# Fitting a nanobody to a helical surface of YhcF

A surface that mixes hydrophobic side chains with both kinds of charge poses an awkward problem. A binder gains by covering the nonpolar groups, but pays for any charge that it pulls out of water without supplying a partner. The largely helical site considered here is such a surface, with leucine and isoleucine lying among glutamates and lysines. It belongs to YhcF, a GntR-family DNA-binding transcriptional regulator from Tissierellia.

Target sequence: MDFNEDRPIFLQLAEIFIHELVSGQIKKSEKLPSVREIAKTYKVNPNTVARSIDELVGTGLFEVKRGMGTYVIDDEAIIKEKRRSYIKKRIKTTLEEFENLGIDKSEFINLIMENNNGDNSDSR

Starting nanobody (VHH): EVQLVESGGGLVQPGGSLRLSCAASGFLFDFFSMSWVRQAPGKGLEWVSYINYDGDDTNYADSVKGRFTISRDNSKNTLYLQMNSLRAEDTASYYCARHLNRGGRLDVWGQGTLVTVSS

Here is the predicted structure of the unmutated complex.
Amino acid sequence: MDFNEDRPIFLQLAEIFIHELVSGQIKKSEKLPSVREIAKTYKVNPNTVARSIDELVGTGLFEVKRGMGTYVIDDEAIIKEKRRSYIKKRIKTTLEEFENLGIDKSEFINLIMENNNGDNSDSR
Amino acid sequence: EVQLVESGGGLVQPGGSLRLSCAASGFLFDFFSMSWVRQAPGKGLEWVSYINYDGDDTNYADSVKGRFTISRDNSKNTLYLQMNSLRAEDTASYYCARHLNRGGRLDVWGQGTLVTVSS
């Protein structure tokens, strides 16, 4: 795993687990690997992993169960709410990128609708 | 590192408006609730407003309800405070602060931006 040098490693590691939760790769009540296992997998210092876990717990999406490890919270409604918020942020960022290319929101939506209607894939 | 940087303060007449901004970096901004807190000269800290991580739950101190609006843009990692109908009593340094998890303690603060409401 290659980390971006412009951002703290512990933050990038936390984002990996956020992405896994948002994408559904990990689910409510699921246990994360141990600090030691994460440090080995991503080749980072255990202290960096501990800082990442502190960040994840700070989000309210993860919790430490004493003597058992770190878990995704057992509240599907909160997870769905945070997933929706994360996706809306990605959509807004993407729209801004296309706006910088001269493609406004209405044009972008129209282009999406053209692809979803299968306009060119069937005629090839 | 975790940083919060406020801007937009200044001198304004009573009844005027200002918009404060708080640029956040070094943390997962869109996963944390945020507050504005102010400190009038020679006085203690006064909580002003709260917004949850996605912006759909807000709360205000009674002294600012109906005049101030908190908002956030998670795509720009920025927190805002729109201040309308300003009064002399609103003169203060305004700080943005991050809430630690759902339990609510404020753990990271900006350096503040000064708002002066004066004729």
């Amino acid at each position: 795993m290659d980390f971006n040098e412009d951002r703290p490693i512990f933050l990038q590691l936390a984002e990996i687990f956020i992405h896994e939760l948002v994408s559904g790769q990990i689910k409510k009540s699921e246990k994360l690997p141990s600090v030691r296992e994460i440090a080995k997998t991503y080749k980072v210092n255990p202290n960096t992993v501990a800082r990442s876990i502190d960040e994840l717990v700070g989000t309210g999406l993860f919790e430490v169960k004493r003597g058992m490890g770190t878990y995704v919270i057992d509240d599907e409604a909160i997870i769905k709410e945070k997933r929706r918020s994360y996706i809306k942020k990605r959509i807004k960022t993407t729209l801004e990128e296309f706006e910088n290319l001269g493609i406004d929101k209405s044009e972008f939506i129209n282009l999406i609708m053209e692809n979803n209607n299968g306009d060119n894939s069937d005629s090839r | 590192e975790v940083q919060l940087v406020e801007s937009g303060g200044g001198l304004v007449q009573p009844g005027g408006s200002l918009r404060l901004s708080c640029a956040a970096s070094g943390f997962l901004f869109d996963f944390f609730s945020m507050s504005w807190v102010r400190q009038a000269p020679g006085k203690g800290l006064e909580w002003v407003s709260y917004i949850n991580y996605d912006g759909d739950d807000t709360n205000y101190a009674d002294s600012v309800k109906g005049r101030f609006t908190i908002s956030r843009d998670n795509s720009k990692n920025t927190l805002y405070l729109q201040m309308n109908s300003l009064r002399a009593e609103d003169t203060a340094s305004y700080y943005c602060a991050r809430h630690l998890n759902r339990g609510g303690r404020l753990d990271v603060w900006g350096q503040g931006t000064l708002v002066t409401v004066s004729s």

All structures here are computed, so every effect on binding is a prediction and not a measurement. Each variant is made from the baseline, the best design so far, and compared with it. Numbering runs sequentially along each chain, with no antibody scheme. Residues belong to the nanobody unless marked as the target's.

## 1. Asp54Tyr

With Asp54Tyr in CDR2, predicted binding is essentially unchanged. The aspartate only grazes target Glu81 and Ser85, whereas tyrosine rests against target Ser85 and Lys88. The added contact brings no evident benefit, and Asp54 stays.

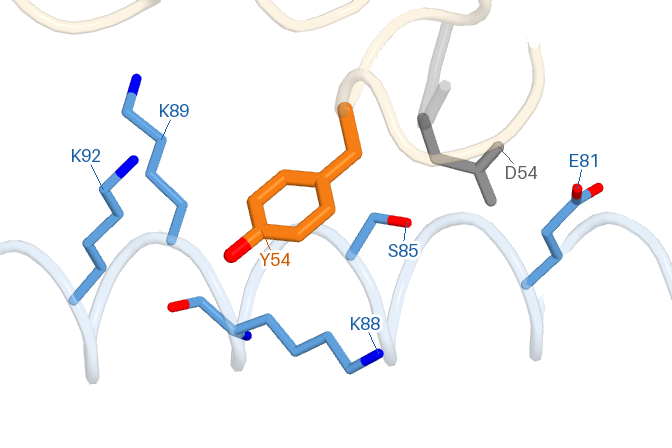
Asp54Tyr near target Glu81, Ser85 and Lys88, with the old side chain gray, the new one orange and target residues blue. Each close-up shows one of several predicted models, with close polar atoms joined by dashes; only those that persist from model to model count as bonds in the text.

## 2. Asp30Glu

The CDR1 variant Asp30Glu is predicted to bind more tightly and becomes the baseline. Both acids lie against target Lys89 and form a salt bridge with it, but Glu30 adds a backbone hydrogen bond to target Ser85. Elsewhere, Leu28 reaches target Ile18, and framework residues Ser75 and Asn77 gain hydrogen bonds to target Glu96 and Lys89, respectively. The extra methylene may preserve the ion pair while letting its surroundings settle into a better fit.

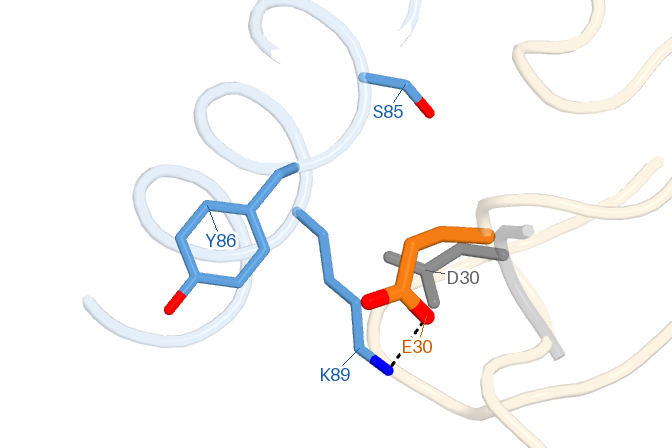
Asp30Glu beside target Ser85, Tyr86 and Lys89.

## 3. Asp56Gly

Asp56Gly leaves predicted binding about the same. Neither residue at this CDR2 position keeps a consistent contact with the target, which probably explains the indifference. The change is not kept.

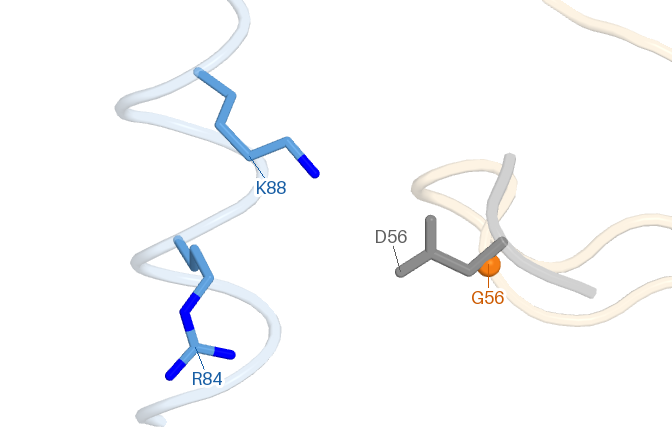
Asp56Gly shown with target Arg84 and Lys88.

## 4. Phe31Ile/Tyr53Phe

Predicted binding is greatly reduced by Phe31Ile/Tyr53Phe, and the baseline stands. Phe31 in CDR1 normally nestles among target Ile18, Thr59, Leu61, Lys82 and Tyr86. Tyr53 in CDR2 lies against target Glu81, Lys82 and Ser85, hydrogen bonding to the glutamate.

The variant cannot be placed reliably on the target. Isoleucine may underfill the space left by the ring, and phenylalanine lacks tyrosine's hydroxyl, but this pair does not separate the two effects.

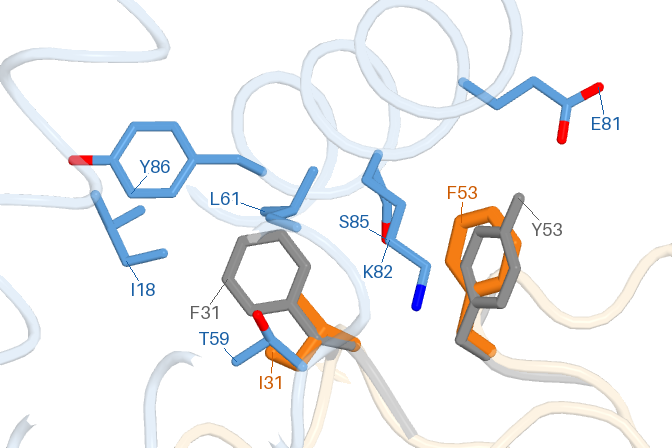
Phe31Ile/Tyr53Phe laid onto the baseline pose, with target Ile18, Leu61, Glu81, Lys82 and Tyr86.

## 5. Gly26Pro/Leu28Lys

Gly26Pro/Leu28Lys, both in CDR1, is predicted to bind far more weakly and is dropped. Gly26 only brushes target Phe10 and Leu11, while Leu28 sits against target Leu11, Glu15, Ile18 and Glu55. No dependable bound structure emerges for the variant. Proline could strain the loop, or lysine could put a charge against nonpolar side chains.

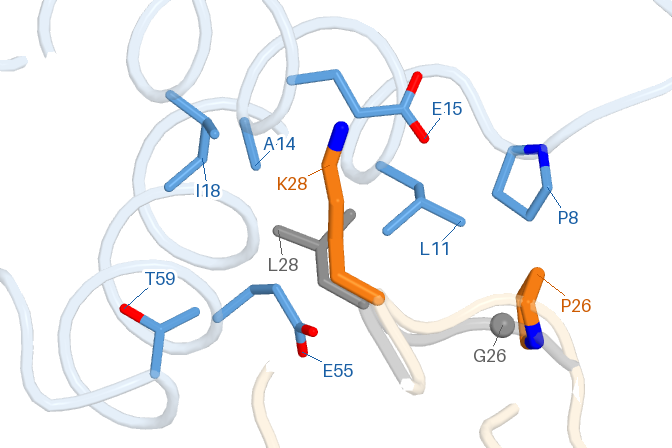
Gly26Pro/Leu28Lys superimposed on the baseline pose, near target Leu11, Glu15, Ile18 and Glu55.

## 6. Asp54Arg

Asp54Arg sharply reduces predicted binding, so Asp54 remains. The aspartate makes only glancing contact with target Ser85 and Lys88, yet with arginine the nanobody's placement becomes uncertain. Since tyrosine is tolerated here, bulk alone is an unlikely cause. Repulsion from nearby target Arg84 and Lys88 is more plausible.

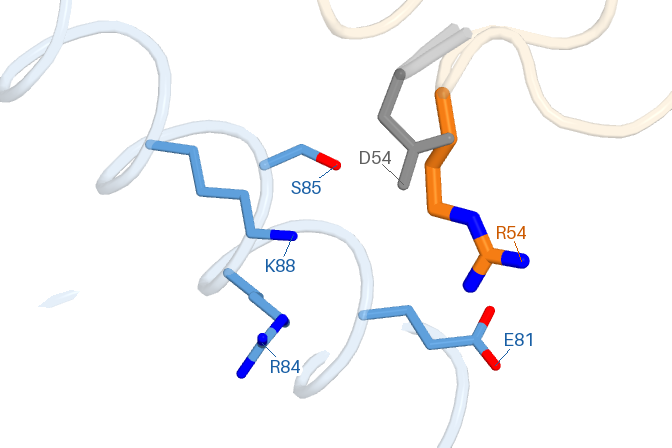
Asp54Arg with target Glu81, Arg84, Ser85 and Lys88.

## 7. Leu28Glu/Phe32Tyr

For Leu28Glu/Phe32Tyr, predicted binding is again greatly reduced, and neither change is kept. In the baseline, Phe32 of CDR1 covers target Gly58 and Thr59, but the variant's contacts cannot be assigned with confidence. Glutamate in leucine's place would face target Glu15 and Glu55 as well as nonpolar surface. That looks unfavorable, although the new hydroxyl at position 32 may also contribute.

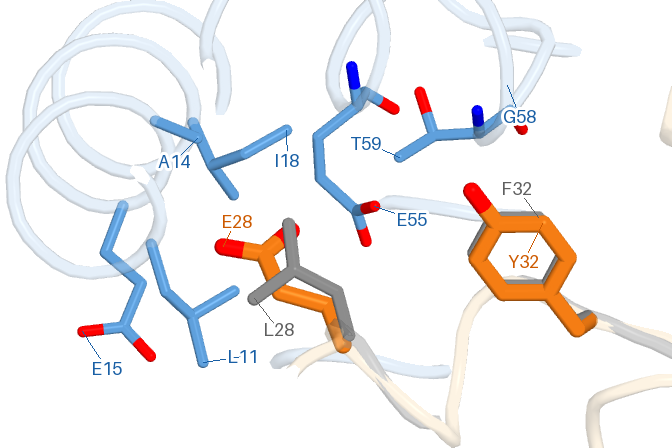
Leu28Glu/Phe32Tyr laid onto the baseline pose, with target Leu11, Glu15, Glu55, Gly58 and Thr59.

## 8. Phe27Arg/Leu28Lys

Phe27Arg/Leu28Lys is predicted to bind much more weakly and is discarded. Phe27 in CDR1 only skims target Leu11 and Glu55, so Leu28 has more packing to lose. The variant has no trustworthy bound arrangement. The nearby target glutamates apparently do not compensate for exchanging these hydrophobic residues for cations.

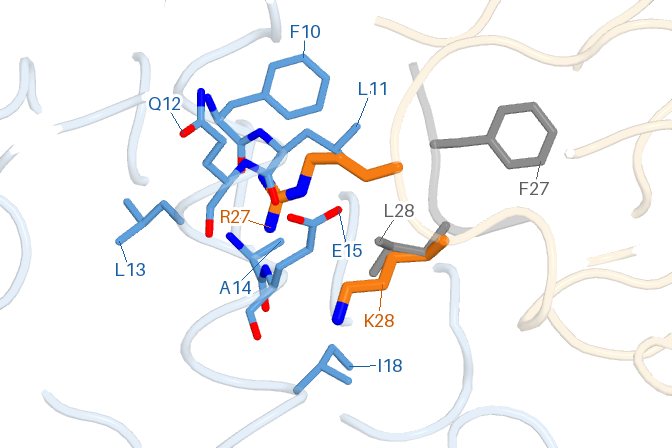
Phe27Arg/Leu28Lys overlaid on the baseline pose, beside target Phe10, Leu11, Glu15 and Ile18.

## 9. Leu28Lys/Asp54Ile

Leu28Lys/Asp54Ile greatly reduces predicted binding, leaving the baseline in place. It replaces the well-packed leucine and the peripheral aspartate, and yields no reliable complex. Every variant with a charge at position 28 has fared this way, suggesting that the patch around target Leu11 and Ile18 prefers a nonpolar partner. Each carries a second change, however, so this remains an inference.

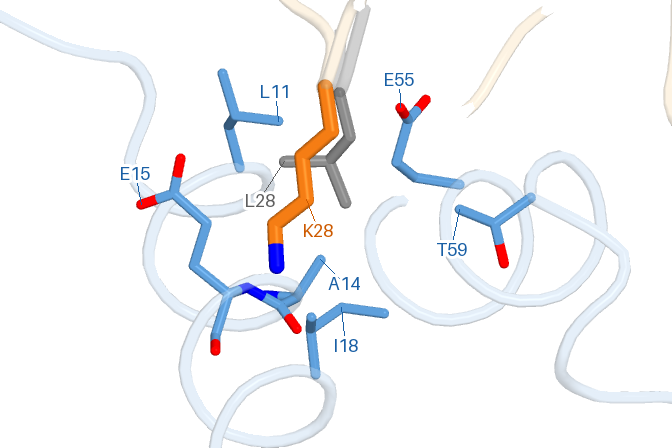
Leu28Lys on the baseline pose, with target Leu11, Ala14, Glu15, Ile18 and Glu55.

## 10. Phe32Trp/Tyr53Phe

Predicted binding is improved with Phe32Trp/Tyr53Phe, and both changes join Glu30 in the baseline. Trp32 stays against target Gly58 but loses the contact with target Thr59. Phe53 still covers target Glu81, Lys82 and Ser85, without tyrosine's hydrogen bond.

These contacts do not explain the gain, and neither change can be credited alone. The tolerance of Phe53 here does point toward Phe31Ile as the likelier problem in variant 4.

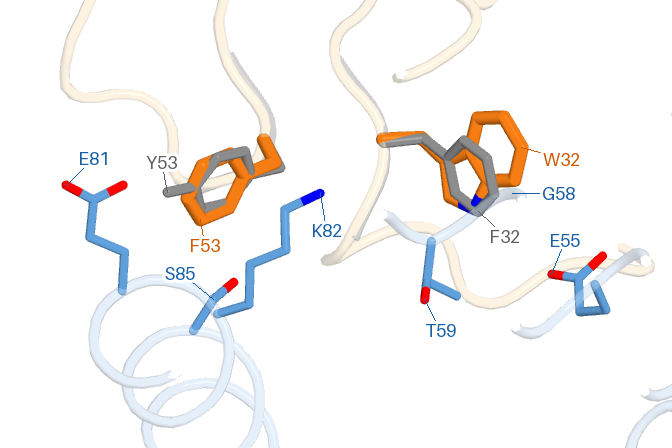
Phe32Trp/Tyr53Phe with target Gly58, Thr59, Glu81, Lys82 and Ser85.

## 11. Arg102Tyr

The CDR3 variant Arg102Tyr is predicted to bind far more weakly, so arginine stays. Arg102 has no persistent target partner, whereas tyrosine touches target Gly60 and Ile78, and Trp32 gains a hydrogen bond to target Glu55. Nothing in these added contacts accounts for the loss.

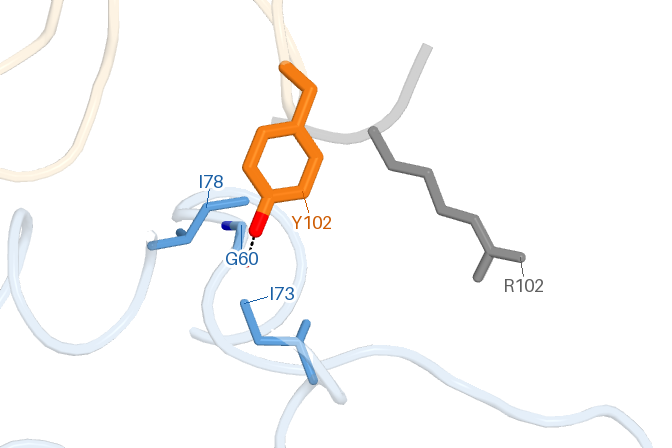
Arg102Tyr near target Gly60, Ile73 and Ile78, with the baseline nanobody laid onto the variant's pose.

## 12. Glu30Gln/Phe53Trp

Glu30Gln/Phe53Trp strongly reduces predicted binding and is set aside. Gln30 trades the salt bridge with target Lys89 for a hydrogen bond and loses the backbone bond to target Ser85. Trp53 keeps target Glu81 and Lys82 but leaves that serine.

Phe31 also parts from target Leu61, and Ser75 from target Lys92, although Trp32 and Asn101 gain hydrogen bonds to target Glu55 and Gly58. The missing charge, the larger ring or both could be responsible.

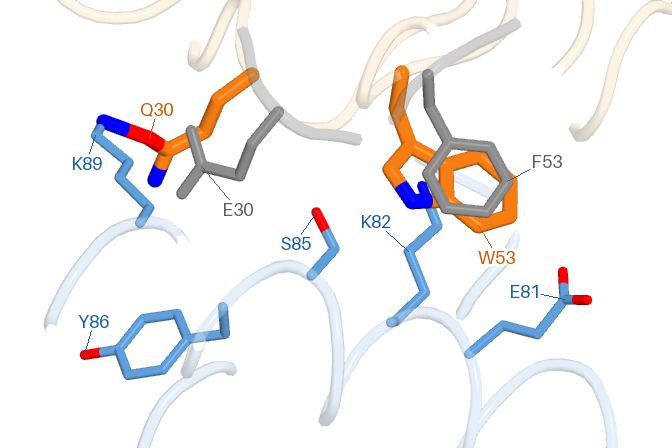
Glu30Gln/Phe53Trp beside target Glu81, Lys82, Ser85 and Lys89.

## 13. Leu28Ile

Leu28Ile makes little difference to predicted binding and is not adopted. In the current baseline, leucine contacts target Leu11 and Glu15. Isoleucine loses that packing but keeps the backbone hydrogen bond to target Glu55, while Asp54 comes to rest against target Lys88. Leucine's exact shape seems dispensable when the replacement is also nonpolar.

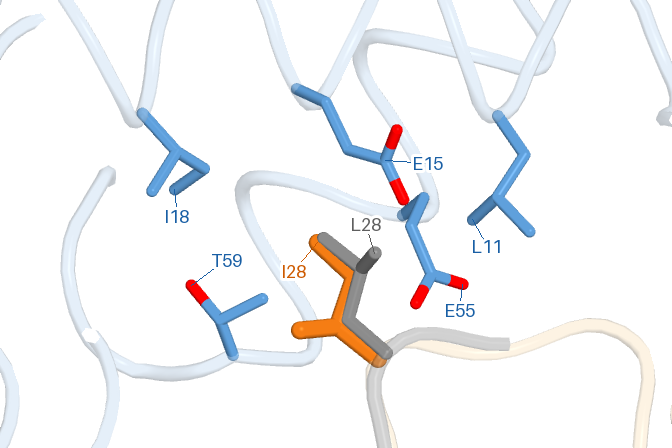
Leu28Ile with target Leu11, Glu15, Ile18 and Glu55.

## 14. Phe53Met

With Phe53Met, the nanobody is predicted to bind more weakly, and Phe53 is retained. Methionine touches only target Lys82, where the ring also covers target Glu81 and Ser85. The backbone hydrogen bonds from Glu30 to target Ser85 and from Phe31 to target Lys82 disappear. New bonds from Trp32 to target Glu55 and Asp54 to target Ser85 apparently do not compensate. A flexible chain may support the neighboring CDR1 less well than a flat ring.

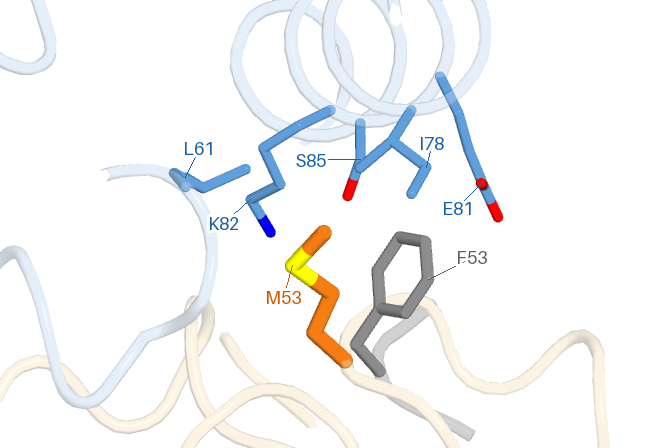
Phe53Met near target Leu61, Glu81, Lys82 and Ser85.

## 15. Glu30Asp

Glu30Asp, a return to the starting residue, greatly reduces predicted binding. The salt bridge with target Lys89 survives, but the backbone bond to target Ser85 is lost, as are the hydrogen bonds from Ser75 and Asn77. This mirrors variant 2 and suggests that reach matters even when charge is the same. Glu30 stays.

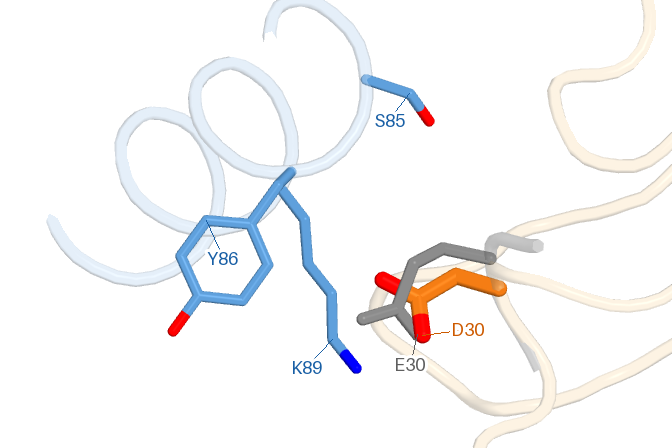
Glu30Asp beside target Ser85, Tyr86 and Lys89.

## 16. Phe53Gln

Predicted binding is much reduced by Phe53Gln, and the baseline holds. Like methionine, glutamine keeps only target Lys82, and Glu30 loses its backbone bond to target Ser85. Trp32 and Asp54 gain the same hydrogen bonds as in variant 14. The larger penalty may reflect the cost of partly burying a polar amide on top of losing the ring.

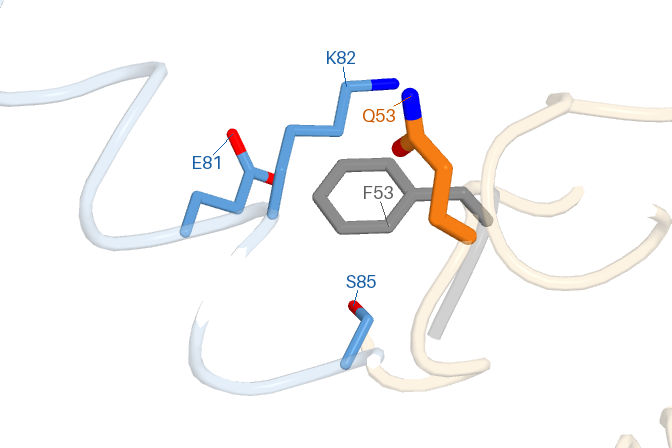
Phe53Gln with target Glu81, Lys82 and Ser85.

## 17. Leu28Phe

Leu28Phe is predicted to bind more tightly and becomes the baseline. Leucine lies against target Leu11 and Glu15, while phenylalanine also reaches target Ala14, Ile18 and Glu55, although the backbone hydrogen bond to the last is gone. The broader ring probably buries more of this nonpolar patch, including the carbon portions of the glutamates.

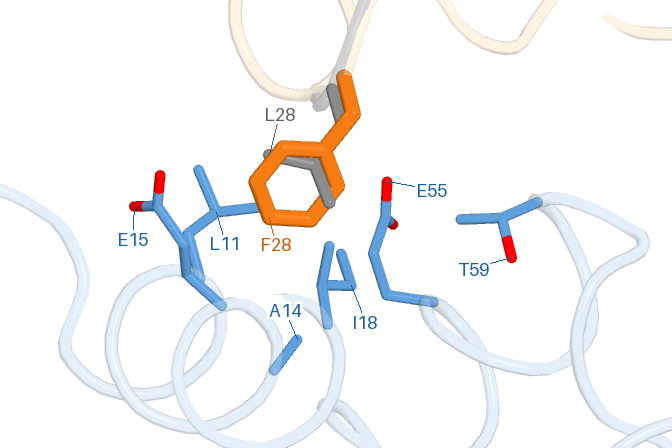
Leu28Phe among target Leu11, Ala14, Glu15, Ile18 and Glu55.

## 18. Asp54Asn/Arg102Tyr

Asp54Asn/Arg102Tyr leaves predicted binding roughly unchanged and is not carried forward. Asp54 now touches target Ser85 and forms a salt bridge with target Lys88, whereas asparagine hydrogen bonds to target Glu81. Tyr102 preserves the hydrogen bond that Arg102 now makes to the backbone of target Phe62, and adds packing with target Val57 and Gly60. Glu30 also meets target Tyr86.

Arg102Tyr alone is very costly in variant 11. Both the baseline and the accompanying change differ here, so the source of the tolerance is unresolved.

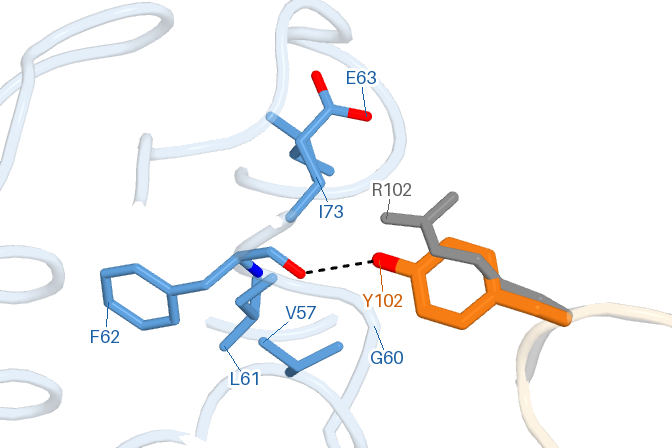
Arg102Tyr with target Val57, Gly60 and Phe62.

## The resulting design and the site's preferences

The best design carries Leu28Phe/Asp30Glu/Phe32Trp/Tyr53Phe. It is predicted to bind far more tightly than the starting nanobody, and its interface is modelled with confidence.

Final sequence: EVQLVESGGGLVQPGGSLRLSCAASGFFFEFWSMSWVRQAPGKGLEWVSYINFDGDDTNYADSVKGRFTISRDNSKNTLYLQMNSLRAEDTASYYCARHLNRGGRLDVWGQGTLVTVSS

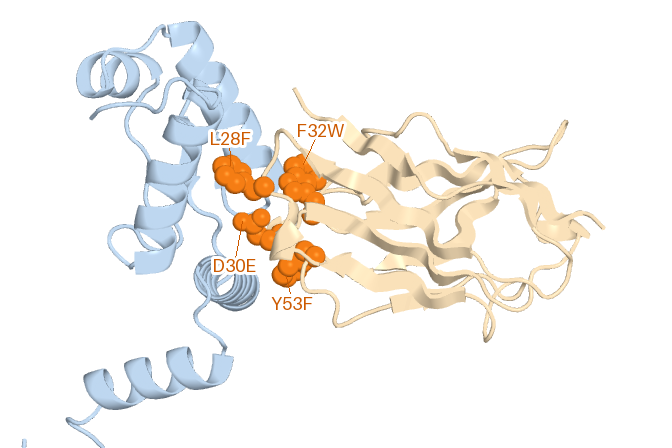
The final complex, with the target pale blue, the nanobody pale orange and side chains that differ from the start as orange spheres.

The predictions favor an aromatic core in CDR1 and CDR2. Position 28 suits a nonpolar residue, preferably phenylalanine, against target Leu11, Ala14 and Ile18. Phe31 appears worth preserving between target Ile18, Leu61 and Tyr86. Trp32 over target Gly58 and Phe53 across target Glu81, Lys82 and Ser85 are favored as a pair.

Around this core, they favor glutamate at position 30, paired with target Lys89. The framework adds modelled salt bridges from Asp73 to target Lys92 and from Lys76 to target Glu96, while Asn101 and Arg102 in CDR3 hydrogen bond to the target's backbone.

They argue against shortening Glu30, replacing Phe53 with a flexible or polar chain, and placing arginine at position 54 near target Lys88. With less certainty, they also discourage tyrosine at position 102 on its own, and a charge of either sign at position 28.